Scientist: The target is an Hpt domain-containing protein from Chloroflexota.

Target sequence: MWMVSKEAMEEAMRVERKLADPEKREESLADIEHMIEVKQSHLWRADVGSCCGALCNLTGQIEIESGILQDAAEALKSSDAGKAASLLEDYIAFLKEHYEPERPSY

Starting binder sequence: NLGLSEEELAEVILSRIRDYLYENGMEGYVEERFSYEEIMRRIQLLIRLVQKSDSPERQLEVAKIFLHDDFGVSSEDVVREILDLILRSA

This is the structural model for those sequences.
Amino acid sequence: MWMVSKEAMEEAMRVERKLADPEKREESLADIEHMIEVKQSHLWRADVGSCCGALCNLTGQIEIESGILQDAAEALKSSDAGKAASLLEDYIAFLKEHYEPERPSY
Amino acid sequence: NLGLSEEELAEVILSRIRDYLYENGMEGYVEERFSYEEIMRRIQLLIRLVQKSDSPERQLEVAKIFLHDDFGVSSEDVVREILDLILRSA
């Protein structure tokens, strides 16, 4: 089961808006790299509890999130801000689909 | 390249997921959890995440985790089959 924080979603939206400003792209890269560091720091907690199925899913979630953010950072390093923005849009879509499910489960 | 739109590719993938679930006694598993629109959005998101990645290792890992956690697919063979469909349609 996916566990997504509202704070992560809000931070991603702020960084996406910064990408629209060419003067803030270096700041945006630093923000993305910080977000990756935060996600990576959570792997210790997920790994310690991974003997239970729910925490195995948390490890996978962190790997998906980190991977998208790493691709976005690499795109910025290659001066492809369009790809970076597109990747952040997909990251935000991922968070939204897994943060507020459209139907309650029983 | 099969000339499929993203939505058409998502329908093919959904059909394959349903076949897998039926074969494994899990018919209706995704429909009990998600509306059709939710299923399609999630499959289309998977397609985009895979097609934008430059790393074969990340493509496989994303597909394995995504298909297992949202759709109950635990067969790596089926994951690789679906991954191949996505990559041939890029």

Colleague: Every structure here is predicted, and every binding outcome is inferred from those predictions rather than measured.

Scientist: What happens with L45T and D70H together?

Colleague: Binder Leu45 rests against target Asp90, Ala93 and Phe94, while binder Asp70 hydrogen-bonds to target Trp2 and His98. With both changes, computed binding goes down sharply. No reliable pose emerges. Threonine may be too small and polar for leucine's patch, but either change could be responsible.

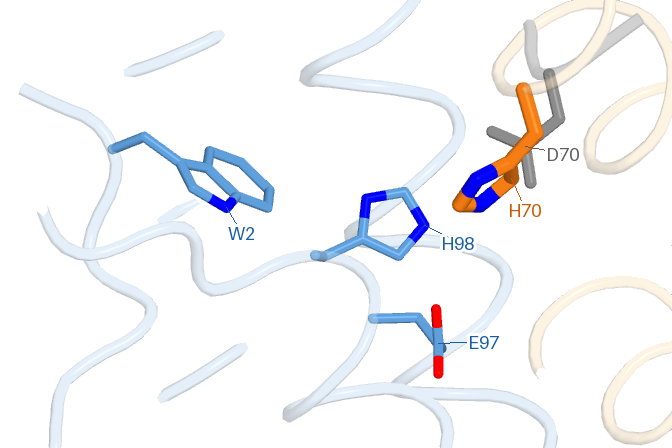
D70H is shown near target Trp2, Glu97 and His98, with the old side chain gray, the new one orange and target residues blue. Only one of the repeated predictions is pictured each time, with dashes for its possible hydrogen bonds; the text follows the consensus of the predictions, so the two can differ.

Scientist: How about E38N with D69N?

Colleague: On the binder, Glu38 in helix 3 has no steady partner, and Asp69 in helix 4 lies against target Trp2 and Asn57. Computed binding goes up, making this variant the baseline. Asn38 hydrogen-bonds to target Glu97, Asn69 keeps the Trp2 contact, and binder Arg48 now reaches target Asp90. Removing two negative charges plausibly suits this acidic surface, though their effects can't be separated.

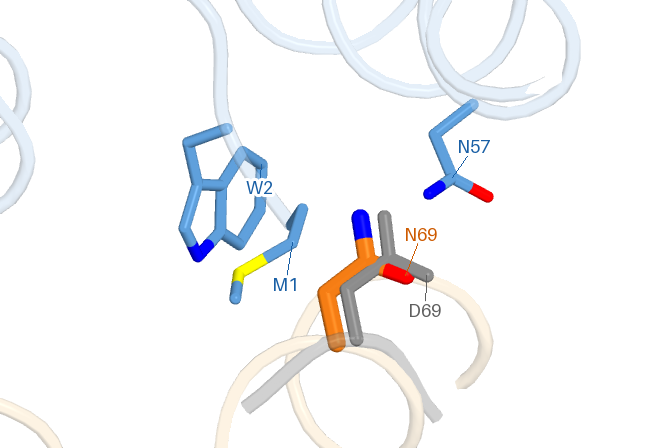
D69N is shown beside target Met1, Trp2 and Asn57.

Scientist: What does E7D do?

Colleague: Binder Glu7 sits in helix 1, away from the target. Computed binding stays about level, so the baseline stands. Aspartate makes no contact either, which probably explains why the shorter side chain matters little.

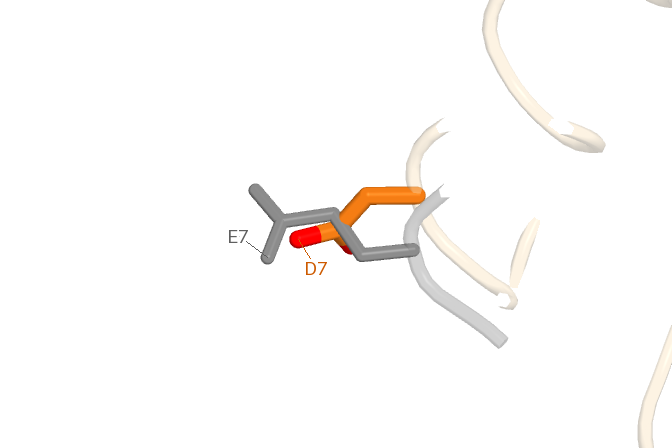
E7D is shown with no target residue close enough to draw.

Scientist: And R41Q with N69Y?

Colleague: Binder Arg41 forms a salt bridge with target Glu97, and binder Asn69 touches target Trp2. This pair sends computed binding far down. Tyr69 contacts target Trp2 and Asn57, but Gln41 only grazes Glu97, and binder Asn38 loses its hydrogen bond there. The looser hold on Glu97, an awkward fit for tyrosine, or both could account for it.

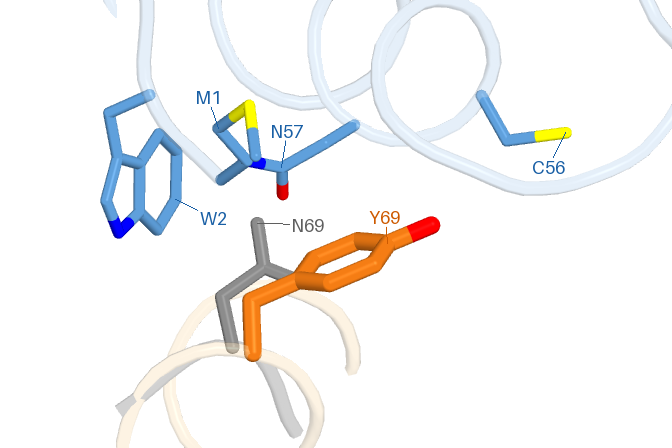
N69Y is shown with target Met1, Trp2, Cys56 and Asn57.

Scientist: What about N38D and L49E?

Colleague: Binder Asn38 has that hydrogen bond to target Glu97, and binder Leu49 sits against target Ile68. Computed binding goes down a long way, and the binder's placement becomes uncertain. Both changes bring negative charge toward an acidic face, and one also replaces a hydrophobic contact, so each is a plausible cause.

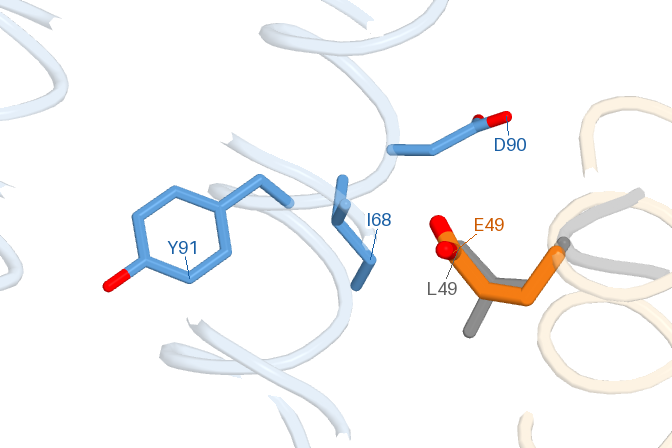
L49E, overlaid on the baseline pose, is shown near target Ile68, Asp90 and Tyr91.

Scientist: Suppose the changes are F66W and D70W.

Colleague: In helix 4, binder Phe66 meets target Phe94 and His98, and binder Asp70 hydrogen-bonds to target Trp2 and His98. Down goes computed binding, by a large margin. There is no dependable complex to inspect, but two bulky indole rings may be more than this area can hold.

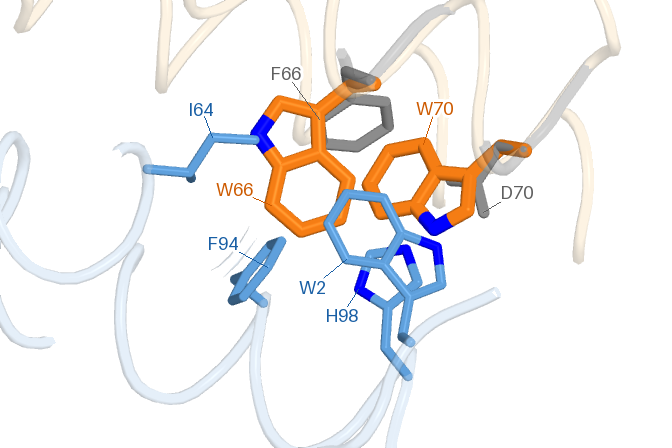
F66W and D70W, overlaid on the baseline pose, appear with target Trp2, Ile64, Phe94 and His98.

Scientist: How does L45F fare alone?

Colleague: Binder Leu45, in helix 3, nestles among target Asp90, Ala93 and Phe94. This single change takes computed binding steeply down, leaving no trustworthy pose. Phenylalanine is also hydrophobic, so the site probably depends on leucine's size and shape. That would fit the earlier threonine variant too.

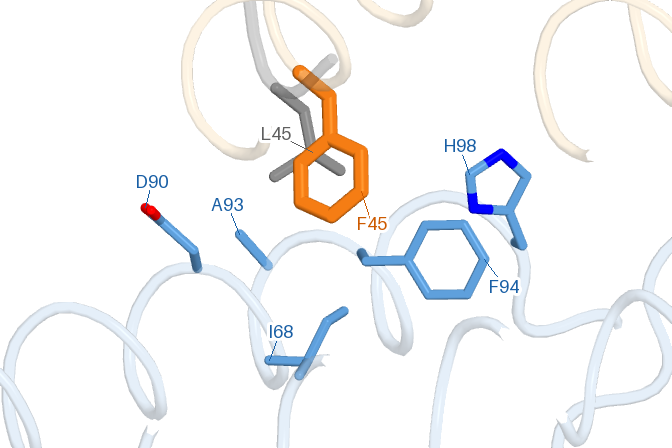
L45F is shown among target Ile68, Asp90, Ala93, Phe94 and His98.

Scientist: What comes of R42H with R58V?

Colleague: Binder Arg42 makes a salt bridge to target Glu97 and hydrogen-bonds to its backbone and to His98. Binder Arg58 touches target Gly67, hydrogen-bonds to Gln70 and pairs with Asp71. Computed binding goes down heavily. The prediction can't place the binder with confidence. Neither replacement has arginine's reach or reliable positive charge, so one or both anchors are likely lost.

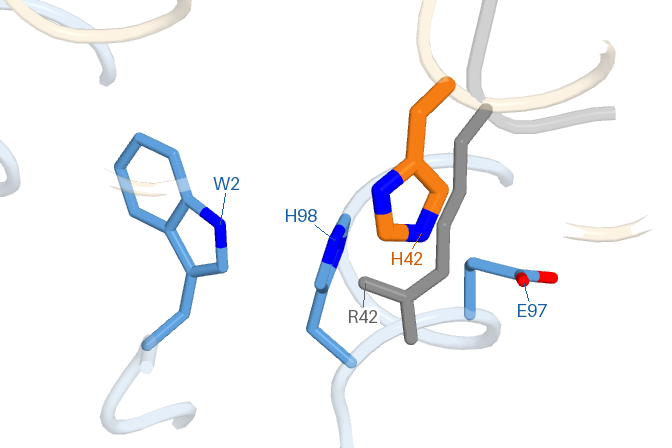
R42H is shown near target Trp2, Glu97 and His98.

Scientist: And I65Q with N69D?

Colleague: Binder Ile65 lies against target Trp2, Gly60 and Ile64, and binder Asn69 also touches Trp2. Computed binding goes far down, with no convincing pose. The starting design accommodates Asp69, so the trouble may be a polar residue at 65 in this particular background, perhaps compounded by the restored charge.

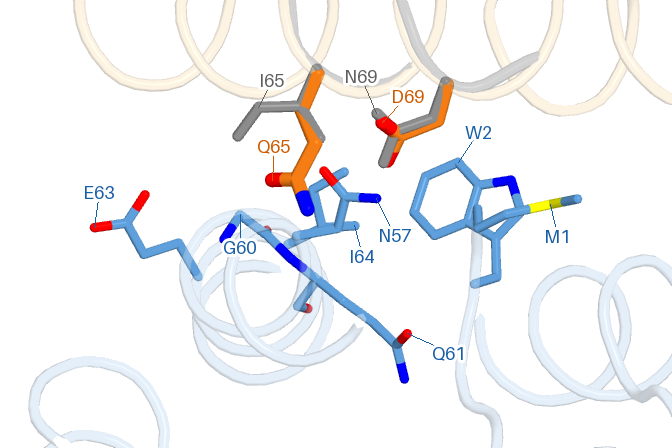
I65Q and N69D, overlaid on the baseline pose, appear with target residues including Trp2, Asn57, Gly60 and Ile64.

Scientist: What does E61M do?

Colleague: Binder Glu61, in helix 4, sits close to another negative charge, target Glu63. With methionine, computed binding goes up, and the change joins the baseline. Met61 lies along target Glu63 and Ile64, probably replacing repulsion with useful packing. Binder Ser53 gains a hydrogen bond to target Asp71 and binder Arg58 settles against that same residue, while binder Ile65 loses touch with target Trp2.

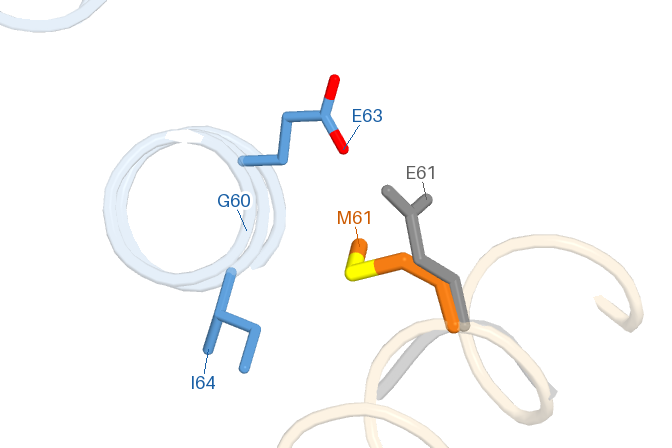
E61M is shown beside target Gly60, Glu63 and Ile64.

Scientist: How about V62W with I65V?

Colleague: Binder Val62 only brushes target Ile64, while binder Ile65 contacts target Gly60 and Ile64. Computed binding goes down, so neither change is kept. Trp62 spreads over target Ile64, Gly67 and Ile68, Val65 retains both partners, and binder Lys52 loses its packing against target Asp90. Those contacts don't clearly explain the decline, though tryptophan may be too bulky here.

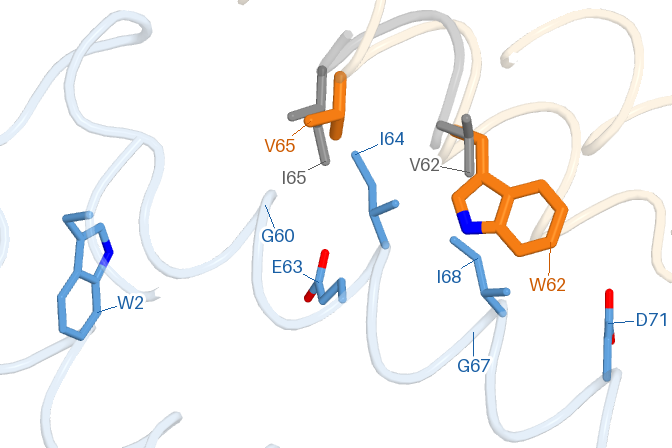
V62W and I65V are shown with target residues including Gly60, Ile64, Gly67 and Ile68.

Scientist: What about R48G and S53D?

Colleague: Binder Arg48 leans on target Asp90, and Ser53, in a binder loop, hydrogen-bonds to target Asp71. The pair drives computed binding sharply down. Gly48 has no steady contact, Asp53 puts a negative charge beside Asp71, and binder Arg58 stops packing there. Repulsion is a likely contributor, and glycine may also destabilize helix 3.

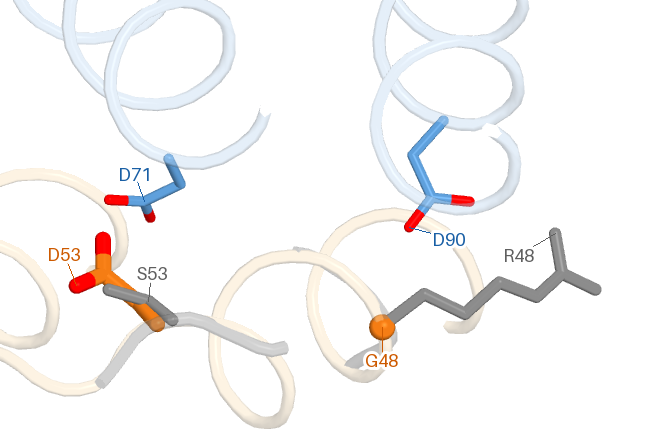
S53D and R48G are shown near target Asp71 and Asp90.

Scientist: Where do N38Y and H68N lead?

Colleague: Binder Asn38 hydrogen-bonds to target Glu97, whereas binder His68 has no regular target partner. Computed binding goes down a great deal. Tyr38 touches Glu97 without the hydrogen bond. Binder Phe66 gains target Ile64 but loses His98, and the binder's Leu45 and Asp70 lose links to target Ala93 and His98, respectively. This suggests a shifted interface, which either change might cause.

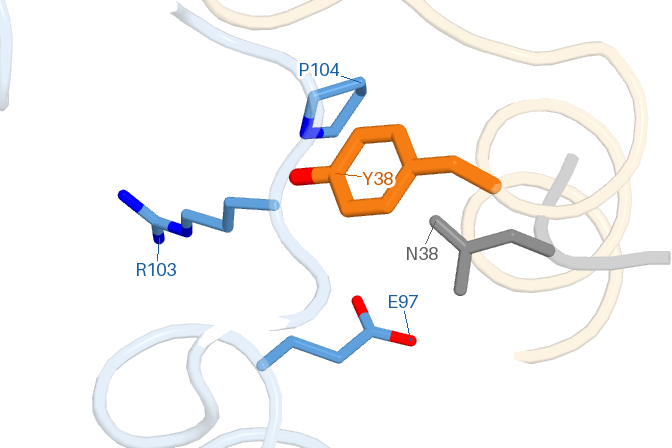
N38Y is shown with target Glu97, Arg103 and Pro104.

Scientist: And V62Y with K64R?

Colleague: Binder Val62 makes only glancing contact with target Ile64, and binder Lys64 has no steady partner. Here computed binding goes up, and both changes enter the baseline. Tyr62 covers target Ile64, Gly67 and Ile68, hydrogen-bonding to the backbone of the latter two and to Asp71. Binder Ile65 gains target Glu63, although binder Lys52 loses packing against target Asp90, and binder Asn69 and Asp70 lose links to target Trp2.

Arg64 has no lasting target contact, so tyrosine is the likelier contributor, though no variant isolates it. Its ring reaches the same patch as tryptophan's, while its hydroxyl offers polar bonds that the tryptophan variant lacks.

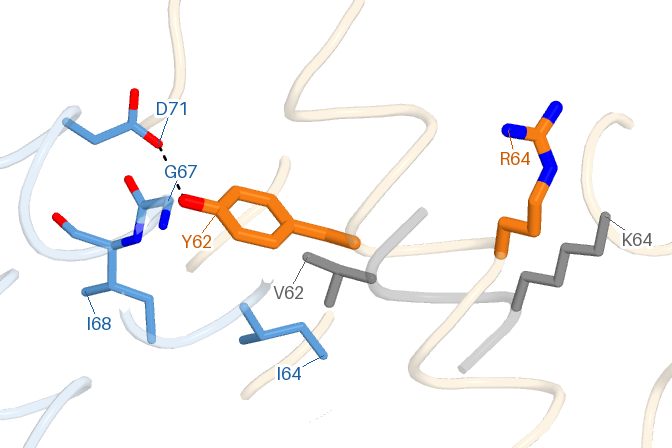
V62Y and K64R are shown with target Ile64, Gly67, Ile68 and Asp71.

Scientist: What happens with F34Y and I65Q?

Colleague: Phe34, in a binder loop, skims target Glu102, and binder Ile65 now contacts target Gly60, Glu63 and Ile64. Computed binding is essentially unchanged, and the baseline stays. Tyr34 has no steady partner, while Gln65 keeps Gly60 and Ile64 and hydrogen-bonds to Glu63. Unlike the earlier glutamine variant, this binder has Met61, Tyr62 and Asn69, which may make position 65 more forgiving.

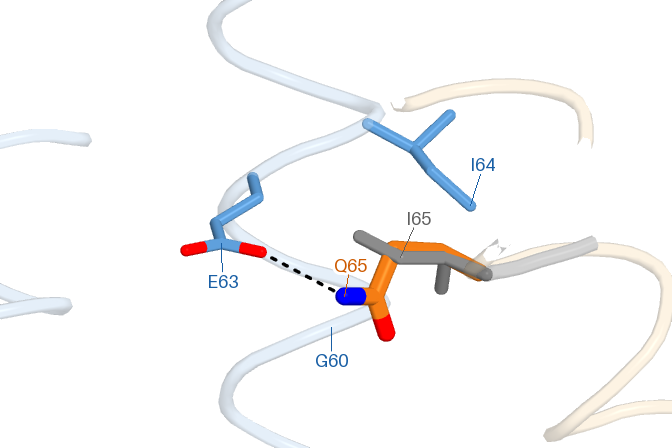
I65Q is shown beside target Gly60, Glu63 and Ile64.

Scientist: How do D54R and I65V compare?

Colleague: The binder's loop residue Asp54 forms a salt bridge with target Lys83, and binder Ile65 has the same three partners. Computed binding holds about steady, so neither change is adopted. Arg54 faces Lys83 with a like charge, and Val65 still meets target Gly60 and Ile64. Perhaps the loop's flexibility softens the repulsion. Valine's apparent tolerance here also points toward tryptophan as the problem in their earlier pairing.

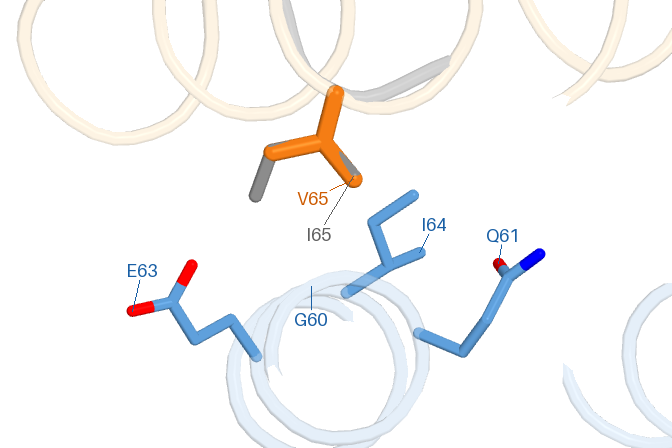
I65V is shown near target Gly60, Gln61, Glu63 and Ile64.

Scientist: What about R41L with R48H?

Colleague: In this baseline, binder Arg41 and Arg48 form salt bridges with target Glu97 and Asp90, respectively. Computed binding hardly moves, and the baseline is retained. Both replacements only just reach those partners. The bridges may be dispensable because binder Arg42 and Lys52 pair with the same two acids.

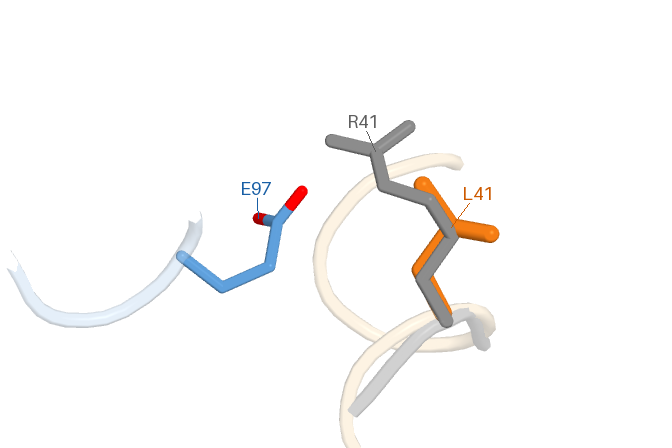
R41L is shown next to target Glu97.

Scientist: And R16I with K52R?

Colleague: Binder Arg16, in helix 1, has no steady target contact. Binder Lys52 hydrogen-bonds with target Lys83 and Ser86, rests against Leu87 and forms a salt bridge with Asp90. Computed binding comes out about the same, so neither is carried forward. Ile16 stays off the interface, and Arg52 keeps everything except the Ser86 bond, suggesting that either long, positive side chain serves.

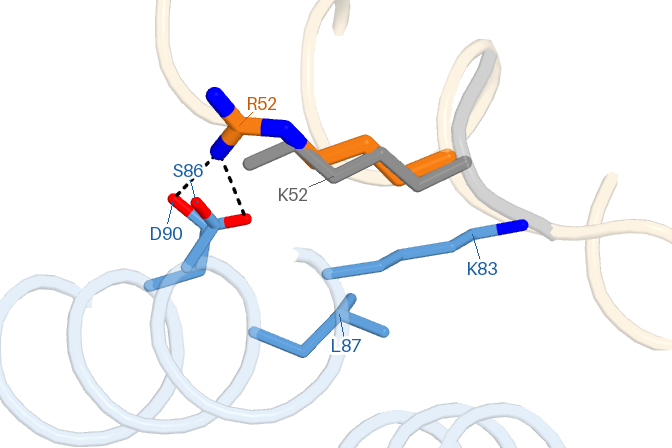
K52R is shown with target Lys83, Ser86, Leu87 and Asp90.

Scientist: Which design ranks highest overall?

Colleague: The baseline carrying E38N, E61M, V62Y, K64R and D69N. Its computed binding is far above the start's, and its interface is confidently predicted.

Its sequence is: NLGLSEEELAEVILSRIRDYLYENGMEGYVEERFSYENIMRRIQLLIRLVQKSDSPERQLMYARIFLHNDFGVSSEDVVREILDLILRSA

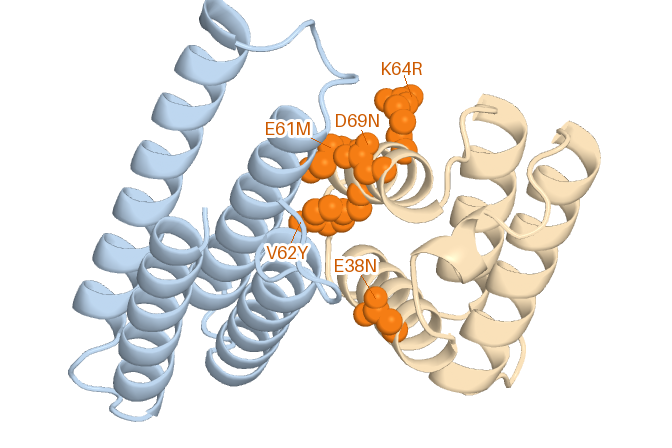
The whole final complex is shown with the target pale blue, the binder pale orange and side chains that differ from the start as orange spheres.

Scientist: So what does this target want from a binder?

Colleague: The predictions favor a closely fitted hydrophobic center on binder helices 3 and 4. Leu45 sits against target Ala93 and Phe94, Leu49 against Ile68, and Phe66 against Ile64, Phe94 and His98. They also favor methionine at binder position 61, beside target Glu63, and probably tyrosine at 62, where one side chain can both pack and hydrogen-bond.

Around that center, the preferred partners for the target's acids are positive or neutral and polar: binder Arg42 and Asn38 for Glu97, lysine or arginine at 52 for Asp90, and Arg58 and Ser53 for Asp71. The best design also keeps Asn69 by target Asn57 and Asp70 by target His98. With these in place, binder positions 41, 48, 54 and 65 accept some variation.

The predictions argue against phenylalanine at binder position 45 and glutamate at 61. Paired changes also suggest avoiding acids at 38, 49 and 53, threonine at 45, shorter replacements for Arg42 and Arg58, tyrosine at 38 or 69, and tryptophan at 62, 66 or 70.